# A helical minibinder against a mitochondrial rRNA methyltransferase

The target, mitochondrial rRNA methyltransferase 2 from Schizosaccharomyces: MFGSKTLFSWAAKRSKDFYRKKSKIDNFRSRAAYKLIELNSKYRFINKEDVVIDVGFAPGSWSQVAKKLVGNKGKVIGIDIQHIAPPEGVLPIYGDIRDPNTLTKLFEALRLLHEPNTNDSIDCRVVDAVISDMLHKATGIRIRDHALSMELCASALHVALTFLKSNGSFICKFYMGDEDADLQNLLKSHFRFVQVMKPKASLKESREAYFVCLERKP

The starting binder, 65 residues in three helices: MDEEKQKEVIKLMAGALDEESAKFFEKVFKRYLEVIGGDASPASSEYYSLLELILKEYRKAQKKK

Structure prediction before any mutation:
């Protein structure tokens, strides 16, 4: 009793253990894979032959799931500061998306994927989905964790606004806080459908949630 | 060479903005720097400088309209 655990905390620990074991059986790099599987099973934002950018791909479980979903003809580009081996079939770009050199590498990679008959040099909207499960180490201080998540989400959103097709999707982790309404309103101005979802694989006591933004407006 | 490619990326990212997103990005990065203060990463500080260049390019394009 004096371990300060509650029934909610005990249930969350048991759920964490289940998904950890399942990820090993399914050869996913982490249990975060099941967050993306759940989100996509509901909203179907990643489809066969899609071009997907995974912003902050390490350890790589979201890129693994995305690559399985898009298939051999689809493309997954994973961007991360960490120099880890990418999952099979995933194109890594190592760097911080807030660094112009990393953004230049991304732009060049997307240009090489672009169809030869498209001439619009200022419009490289060729991406079907931008996904981000970027994790900062939680400080436990609500205002700092919220500010950190908003800055990371804003950085990923800028990539989406630059490269995402009309009708494309943007999925991004955030930590719930006082200022997420401003972001939600901005997202609604750019996407026809904006939902907030907390996957079952997320710890229930966590303030983590996901914006799921579908059908980017023209 | 690399400067020219960076200018192209700045123009591309500026072209992706509208007034609502430009104001939001500026607000979020200012708030981040205020809350995090001296603990801000060098990359975040460099991105804020880059964001200022992108916003300058965006506003230059608005004046031509």
């Amino acid at each position: 009793m004096f371990g300060s655990k509650t029934l909610f905390s005990w249930a969350a620990k048991r759920s964490k253990d289940f998904y950890r074991k399942k990820s090993k059986i399914d050869n996913f790099r982490s249990r975060a894979a099941y967050k993306l599987i759940e989100l996509n099973s509901k909203y179907r934002f990643i489809n066969k032959e899609d071009v997907v950018i995974d912003v902050g791909f390490a350890p790589g479980s979201w890129s693994q799931v995305a690559k399985k979903l898009v298939g051999n003809k689809g493309k997954v580009i994973g961007i991360d500061i960490q120099h880890i081996a990418p999952p099979e079939g995933v194109l890594p770009i190592y760097g911080d998306i807030r660094d112009p050199n990393t953004l230049t590498k991304l732009f060049e990679a997307l240009r090489l994927l672009h169809e030869p008959n498209t001439n619009d040099s200022i419009d490289c909207r060729v991406v079907d989905a931008v996904i981000s499960d970027m994790l900062h180490k939680a400080t436990g201080i609500r205002i700092r964790d919220h500010a950190l998540s908003m800055e990371l989400c804003a950085s990923a959103l800028h990539v989406a606004l630059t490269f995402l097709k009309s009708n494309g999707s943007f999925i991004c982790k955030f930590y719930m806080g006082d200022e997420d309404a401003d972001l939600q309103n901005l997202l609604k101005s750019h996407f026809r459908f904006v939902q907030v979802m907390k996957p079952k694989a997320s710890l229930k006591e966590s303030r983590e949630a996901y914006f799921v933004c579908l059908e980017r407006k023209p | 060479m690399d400067e020219e490619k960076q200018k192209e990326v700045i123009k591309l990212m500026a072209g992706a903005l509208d007034e609502e997103s430009a104001k939001f990005f500026e607000k979020v990065f200012k708030r981040y720097l205020e809350v995090i203060g001296g603990d801000a990463s060098p990359a975040s500080s460099e991105y804020y400088s880059l964001l200022e260049l992108i916003l300058k390019e965006y506003r230059k394009a608005q004046k031509k309209k």

The site is mostly helical. Binder helix 1 lies against target P100, L103, F107 and T162. Helix 2 runs from target L186 past A154 and E151 to R144, and helix 3 meets target R98, P100 and H158. All structures and changes in binding described here are computed, not measured.

## The helix 1 and helix 2 faces

In round 1, with K5R, L12F and L51I, the binder is predicted to rank below the starting design. The new F12 keeps leucine's contacts with target F107, T162 and F163 and adds C124, while I51 only grazes target H158. Binder R5 still pairs with target E108 but sits near the like-charged R111. That repulsion may contribute, though no edit is tested alone.

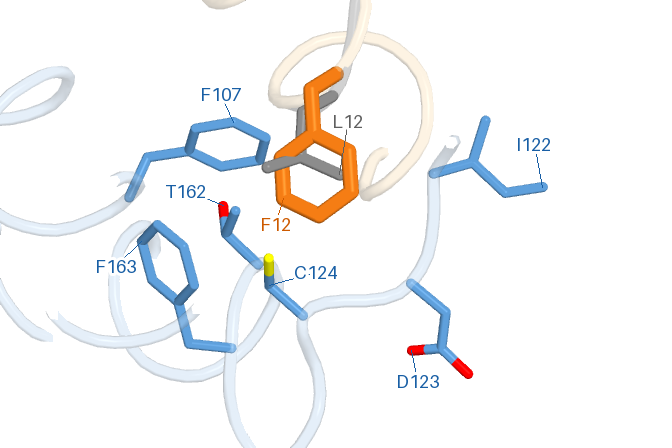
L12F beside target F107, C124, T162 and F163, with the old side chain gray, the new one orange and target residues blue. Each close-up shows one of several predicted models, with close polar atoms joined by dashes; the text follows the consensus of the predictions, so the two can differ.

Round 2 brings M13Q, A16I and F24Y, and predicted affinity falls sharply. Binder positions 16 and 24 keep their partners, but Q13 loses methionine's contact with target L103 and the backbone hydrogen bond to H158. Binder K5 also leaves target E108. A polar amide in a hydrophobic spot is one plausible cause.

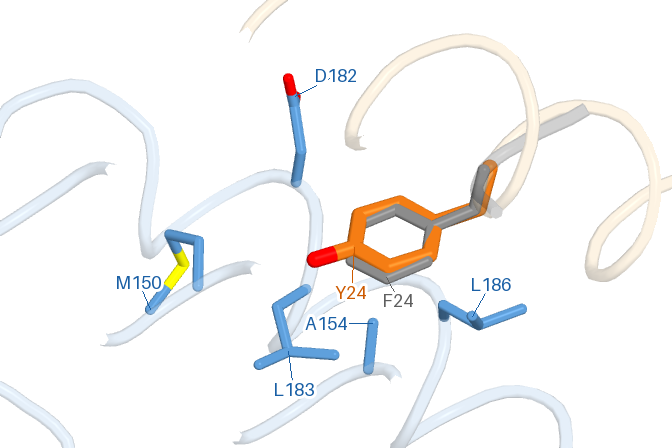
F24Y with target M150, A154, D182, L183 and L186.

In round 3, D18G, R31Q and S41E render the binder less potent in the prediction. Glycine gives up the hydrogen bond to target H190, Q31 loses arginine's faint contact with target I143 and E179, and E41 merely brushes target R144. The set seems to remove a polar anchor for little in return.

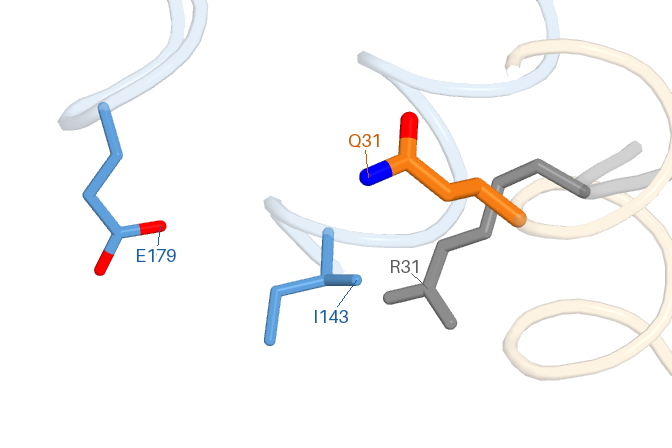
R31Q near target I143 and E179.

## Around target H158, F107 and E151

With I54R in round 4, the binder is expected to rank alongside the current lead, still the starting design. Isoleucine rests against target H158, whereas arginine finds no lasting partner. Binder Y47 now reaches H158, which may compensate.

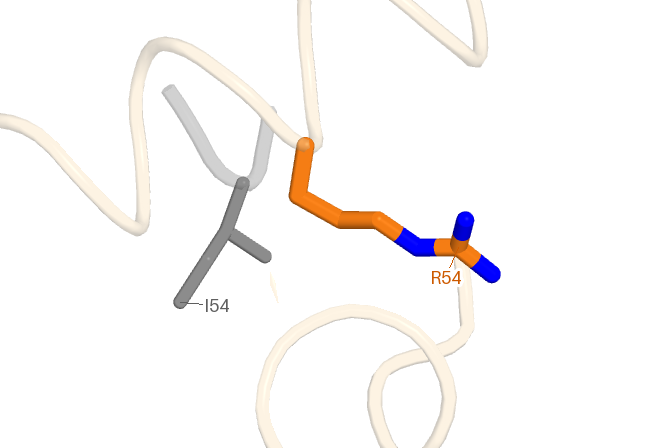
I54R, with the old binder laid onto the new pose and no target residue close enough to be drawn.

For round 5's variant, L12W, R31L and D39E, computed affinity stays level. Tryptophan keeps target F107 and gains C124 but loses T162 and F163. Binder L31 finds nonpolar contact with target A147 and M150, and E39 preserves the salt bridge to target R144. Gains and losses may cancel.

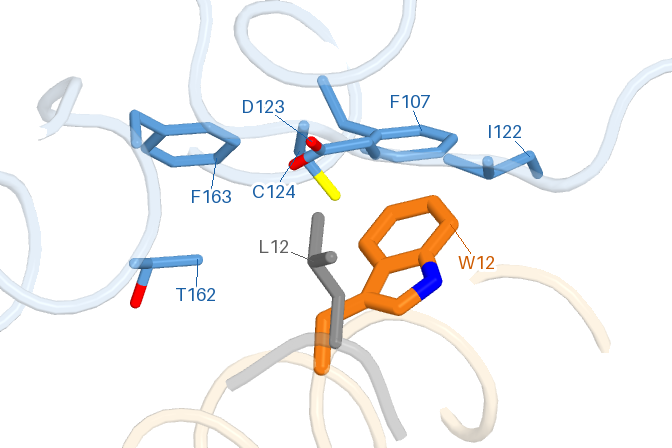
L12W among target F107, C124, T162 and F163.

Round 6's Y32Q leaves the binder neither more nor less potent, as modelled. Tyrosine lies against target L148 and E151; glutamine loses the leucine but hydrogen-bonds to the glutamate. Apparently the ring is dispensable here.

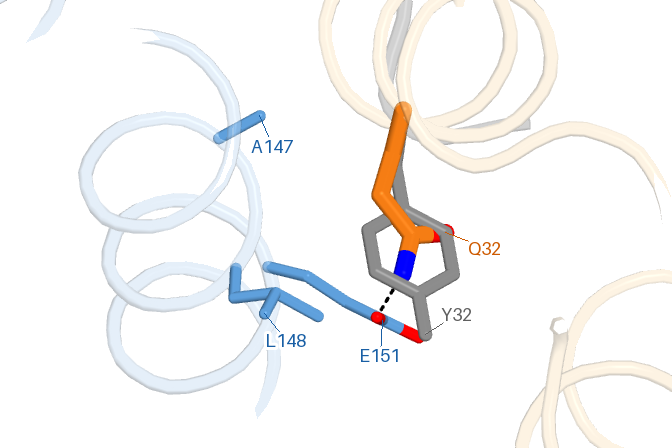
Y32Q beside target A147, L148 and E151.

## The patch between target L103 and T162

With M13L in round 7, the binder is predicted to rank level with the current lead. Leucine retains target L103 and H158, including the backbone hydrogen bond, and adds T162, while some helix 2 contacts slip. One aliphatic side chain seems about as good as the other.

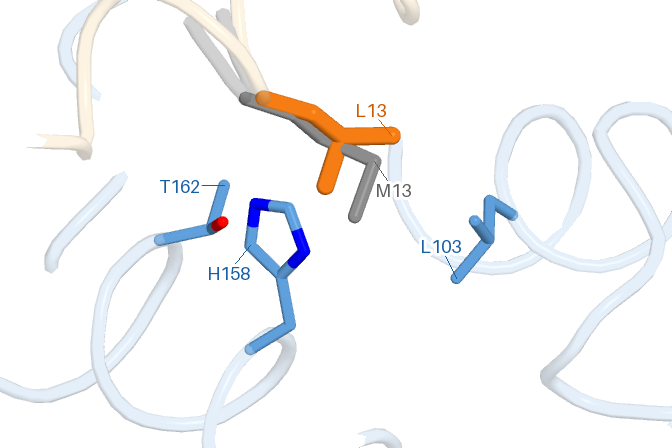
M13L against target L103, H158 and T162.

For M13F in round 8, predicted affinity rises. Phenylalanine keeps methionine's interactions and extends to target V159, T162 and F163. The broad, rigid ring probably fills this hydrophobic patch more completely than methionine or leucine. The edit is carried forward in a new lead.

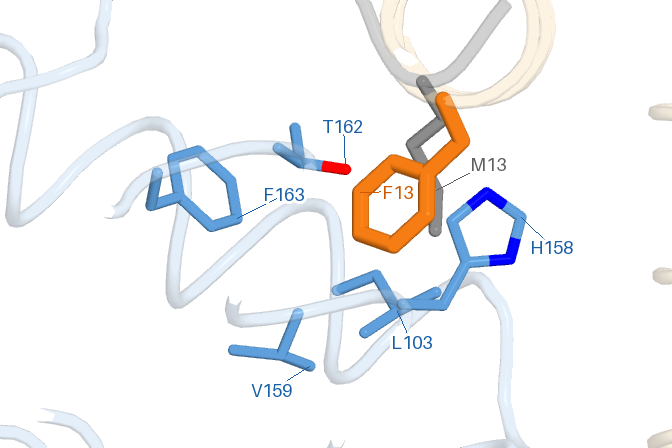
M13F among target L103, H158, V159, T162 and F163.

## Target A147, P100 and L186

In round 9, Y32N renders the binder less potent by prediction. In the current lead, binder Y32 no longer holds a stable contact, whereas asparagine hydrogen-bonds to target E151 and the backbone of A147. Elsewhere, binder I36 loses target A147 and binder Y48 loses target E151. The contacts give no clear explanation, but new hydrogen bonds evidently need not be a net gain.

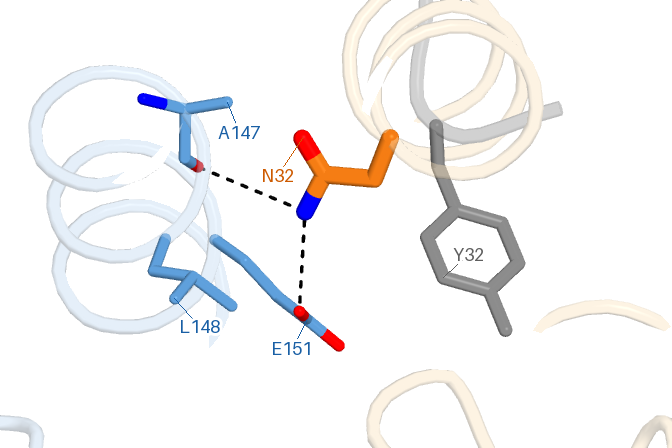
Y32N with target A147, L148 and E151.

With Y32N, A43Q and L50F in round 10, the binder is expected to rank below the current lead. Binder N32 makes the same hydrogen bonds, Q43 settles against target D96, and F50 adds target L103 to P100. Binder V9 meanwhile loses L103, so the ring may simply take over a neighbour's contact. Y32N alone could account for the decline.

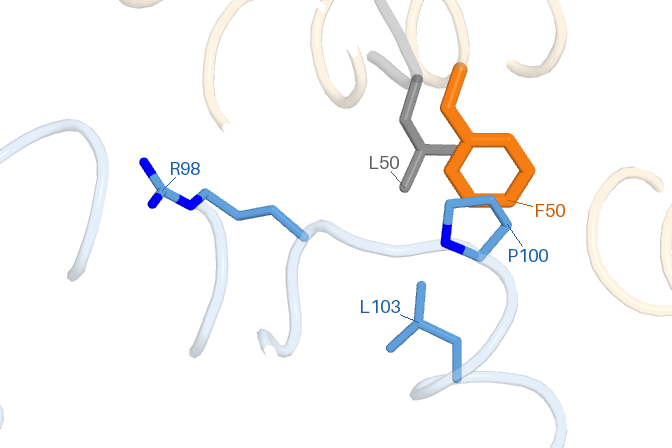
L50F near target R98, P100 and L103.

For S21F in round 11, modelled affinity falls. Serine touches only target L186; phenylalanine also reaches A154, L157, H158 and L161. Yet binder E20 loses its hydrogen bond to target S189, and binder E8 its salt bridge to target R111. The ring may be too bulky, disturbing how the helices sit.

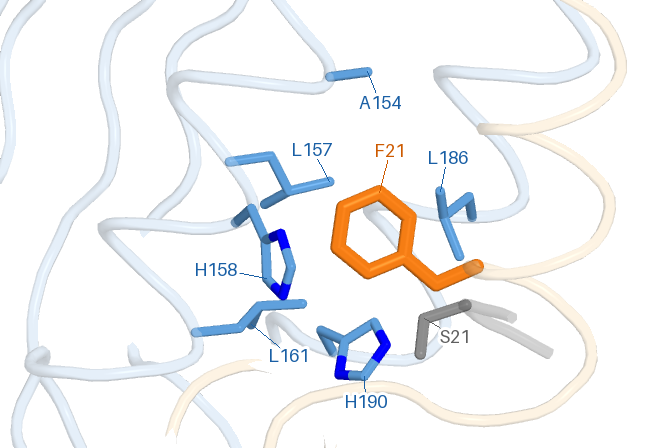
S21F among target A154, L157, H158, L161 and L186.

In round 12, Q6Y, V9L and Y32N render the binder more potent in the prediction. Binder Y6 stays against target P100 but gives up the hydrogen bond to N101, and L9 keeps target L103 while trading T104 for P100. Binder N32 bonds as before, and binder S44 and Y48 gain hydrogen bonds to target R98 and E151, respectively.

Since Y32N alone was unfavorable, better nonpolar cover of target P100 is a reasonable explanation, although neither helix 1 edit is isolated and the three may cooperate. All are carried forward alongside M13F.

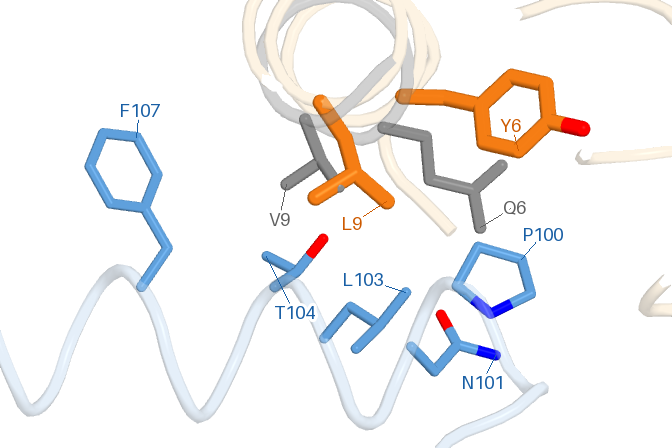
V9L and Q6Y beside target P100, N101, L103, T104 and F107.

## The central helix, from target E151 to T162

With K7Q, S21F and Y48F in round 13, the binder is predicted to rank far below the current lead. Binder position 7 stays clear of the target, and F21 again spreads from target L186 to L157, H158 and L161. Lacking tyrosine's hydroxyl, F48 loses the hydrogen bond to target E151 and its contact altogether. Either phenylalanine could be costly.

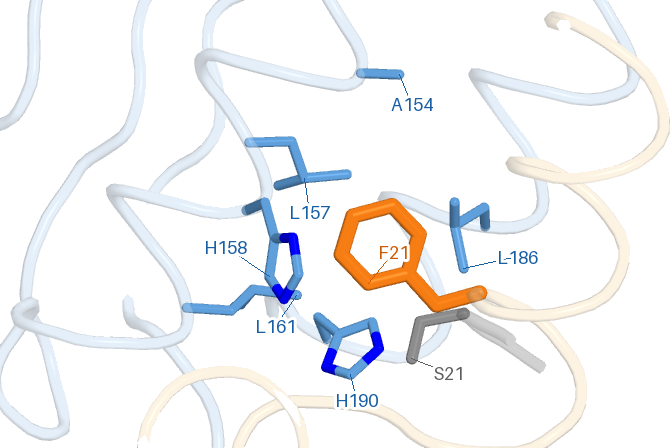
S21F with target L157, H158, L161, L186 and H190.

For S21F alone in round 14, computed affinity again falls steeply, so this edit is sufficient for a large loss. The ring meets the same target residues, while binder D39 loses its salt bridge to target R144 and binder S44 its hydrogen bond to target E151. Such distant losses fit the idea that bulk here unsettles the whole interface.

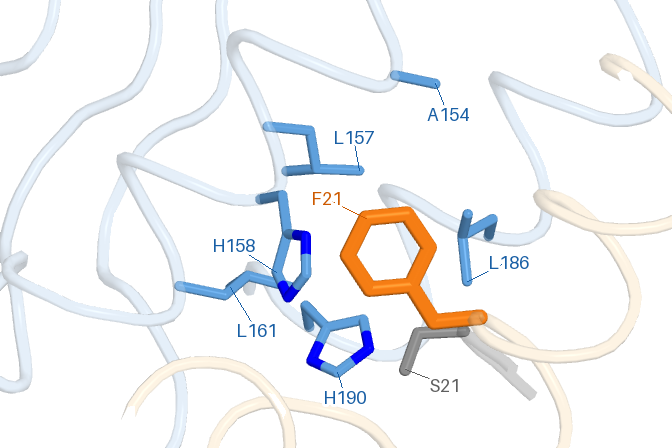
S21F as a single edit, beside target L157, H158, L161 and L186.

In round 15, L9F, R31Y and Y48M are predicted to render the binder much less potent. Binder F9 reaches the same partners as leucine. In the current lead, binder R31 forms a salt bridge with target D180, which tyrosine exchanges for contact with H146 and A147. Binder M48 touches target E151 but loses the hydrogen bond, and binder N32 leaves target A147. A thinner polar network may be responsible.

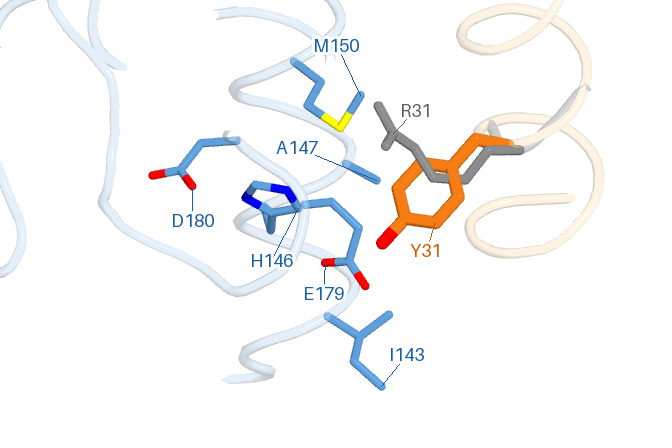
R31Y near target H146, A147, E179 and D180.

With A16W, F25I and I36T in round 16, the binder is expected to rank far below the current lead. Tryptophan keeps target L161 but swaps T162 for H158, and binder F13 loses its backbone hydrogen bond. Binder I25 no longer reaches target A154 or H158, and T36 abandons target A147 and L148. Crowding at one position and lost hydrophobic contact at the others could all contribute.

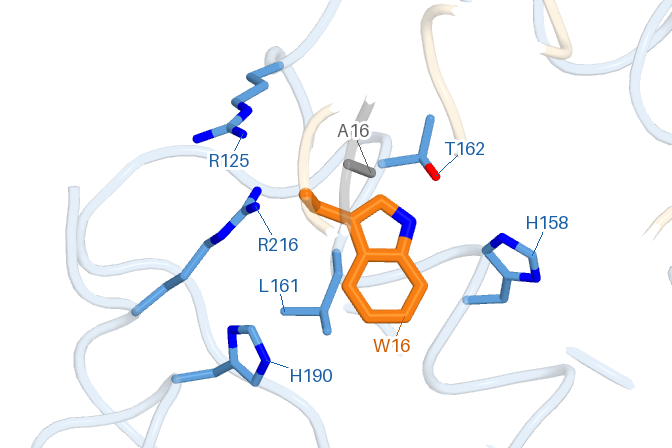
A16W beside target H158, L161, T162 and H190.

## Helices 1 and 3 against target F107, L161 and P100

For E8A in round 17, predicted affinity stays level. Alanine loses both the contact with target F107 and the salt bridge to R111. That ion pair probably contributes little, as is common where water competes for the charges.

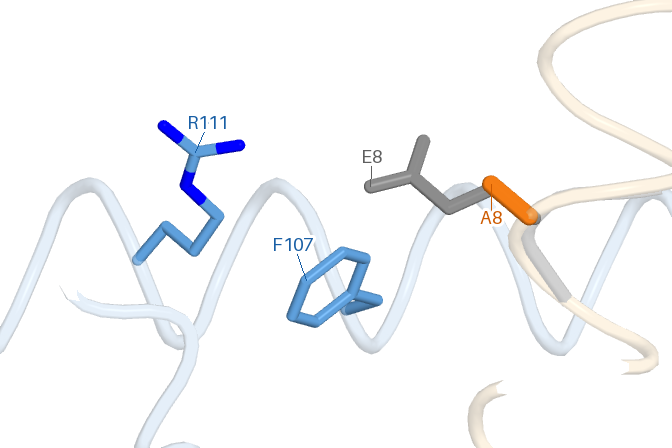
E8A near target F107 and R111.

In round 18, A16Q, L50P and I54L render the binder far less potent, as modelled, and its pose shifts. Binder Q16 keeps target L161 and T162, P50 moves from target P100 to R98 and D99, and L54 moves from target H158 to P100. Proline lacks a backbone NH and may distort helix 3, although the larger residue at binder position 16 is also a suspect.

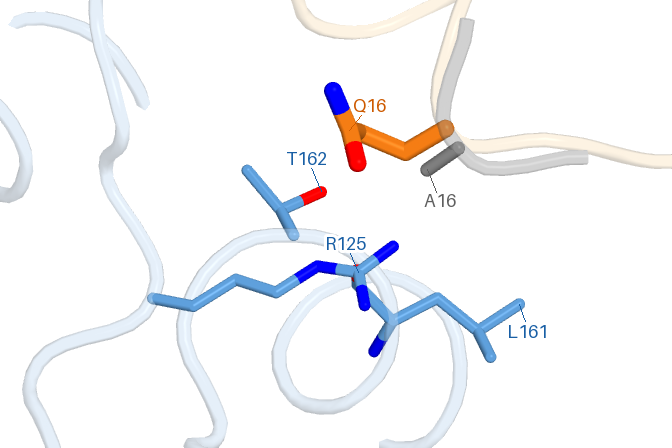
A16Q with target R125, L161 and T162.

## What the target wants

The best design is the round 12 lead, carrying Q6Y, V9L, M13F and Y32N. It is predicted to bind far better than the start, with a confidently modelled interface.

Its sequence: MDEEKYKELIKLFAGALDEESAKFFEKVFKRNLEVIGGDASPASSEYYSLLELILKEYRKAQKKK

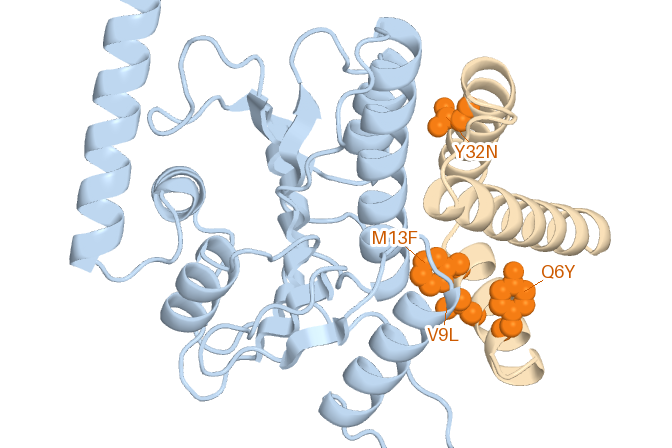
The whole final complex, with the target pale blue, the binder pale orange and side chains that differ from the start as orange spheres.

The predictions most clearly favor phenylalanine at binder position 13, against target L103, H158, V159, T162 and F163. They also favor Y6 and L9 over target P100, though only as a set with N32, which is unfavorable alone. Binder L12, F24, F25 and I36 supply further hydrophobic contact and are sensible to retain.

Among polar interactions, the results lean toward keeping binder D18 with target H190, binder R31 with target D180 and binder Y48 with target E151, though none was tested singly. Binder E8 and I54 each tolerate the substitution tried.

The predictions favor keeping binder position 21 small: phenylalanine there lowers computed affinity despite touching more of the target. Larger residues at position 16 and proline in helix 3 also look best avoided, although they appear only in combinations that fared badly.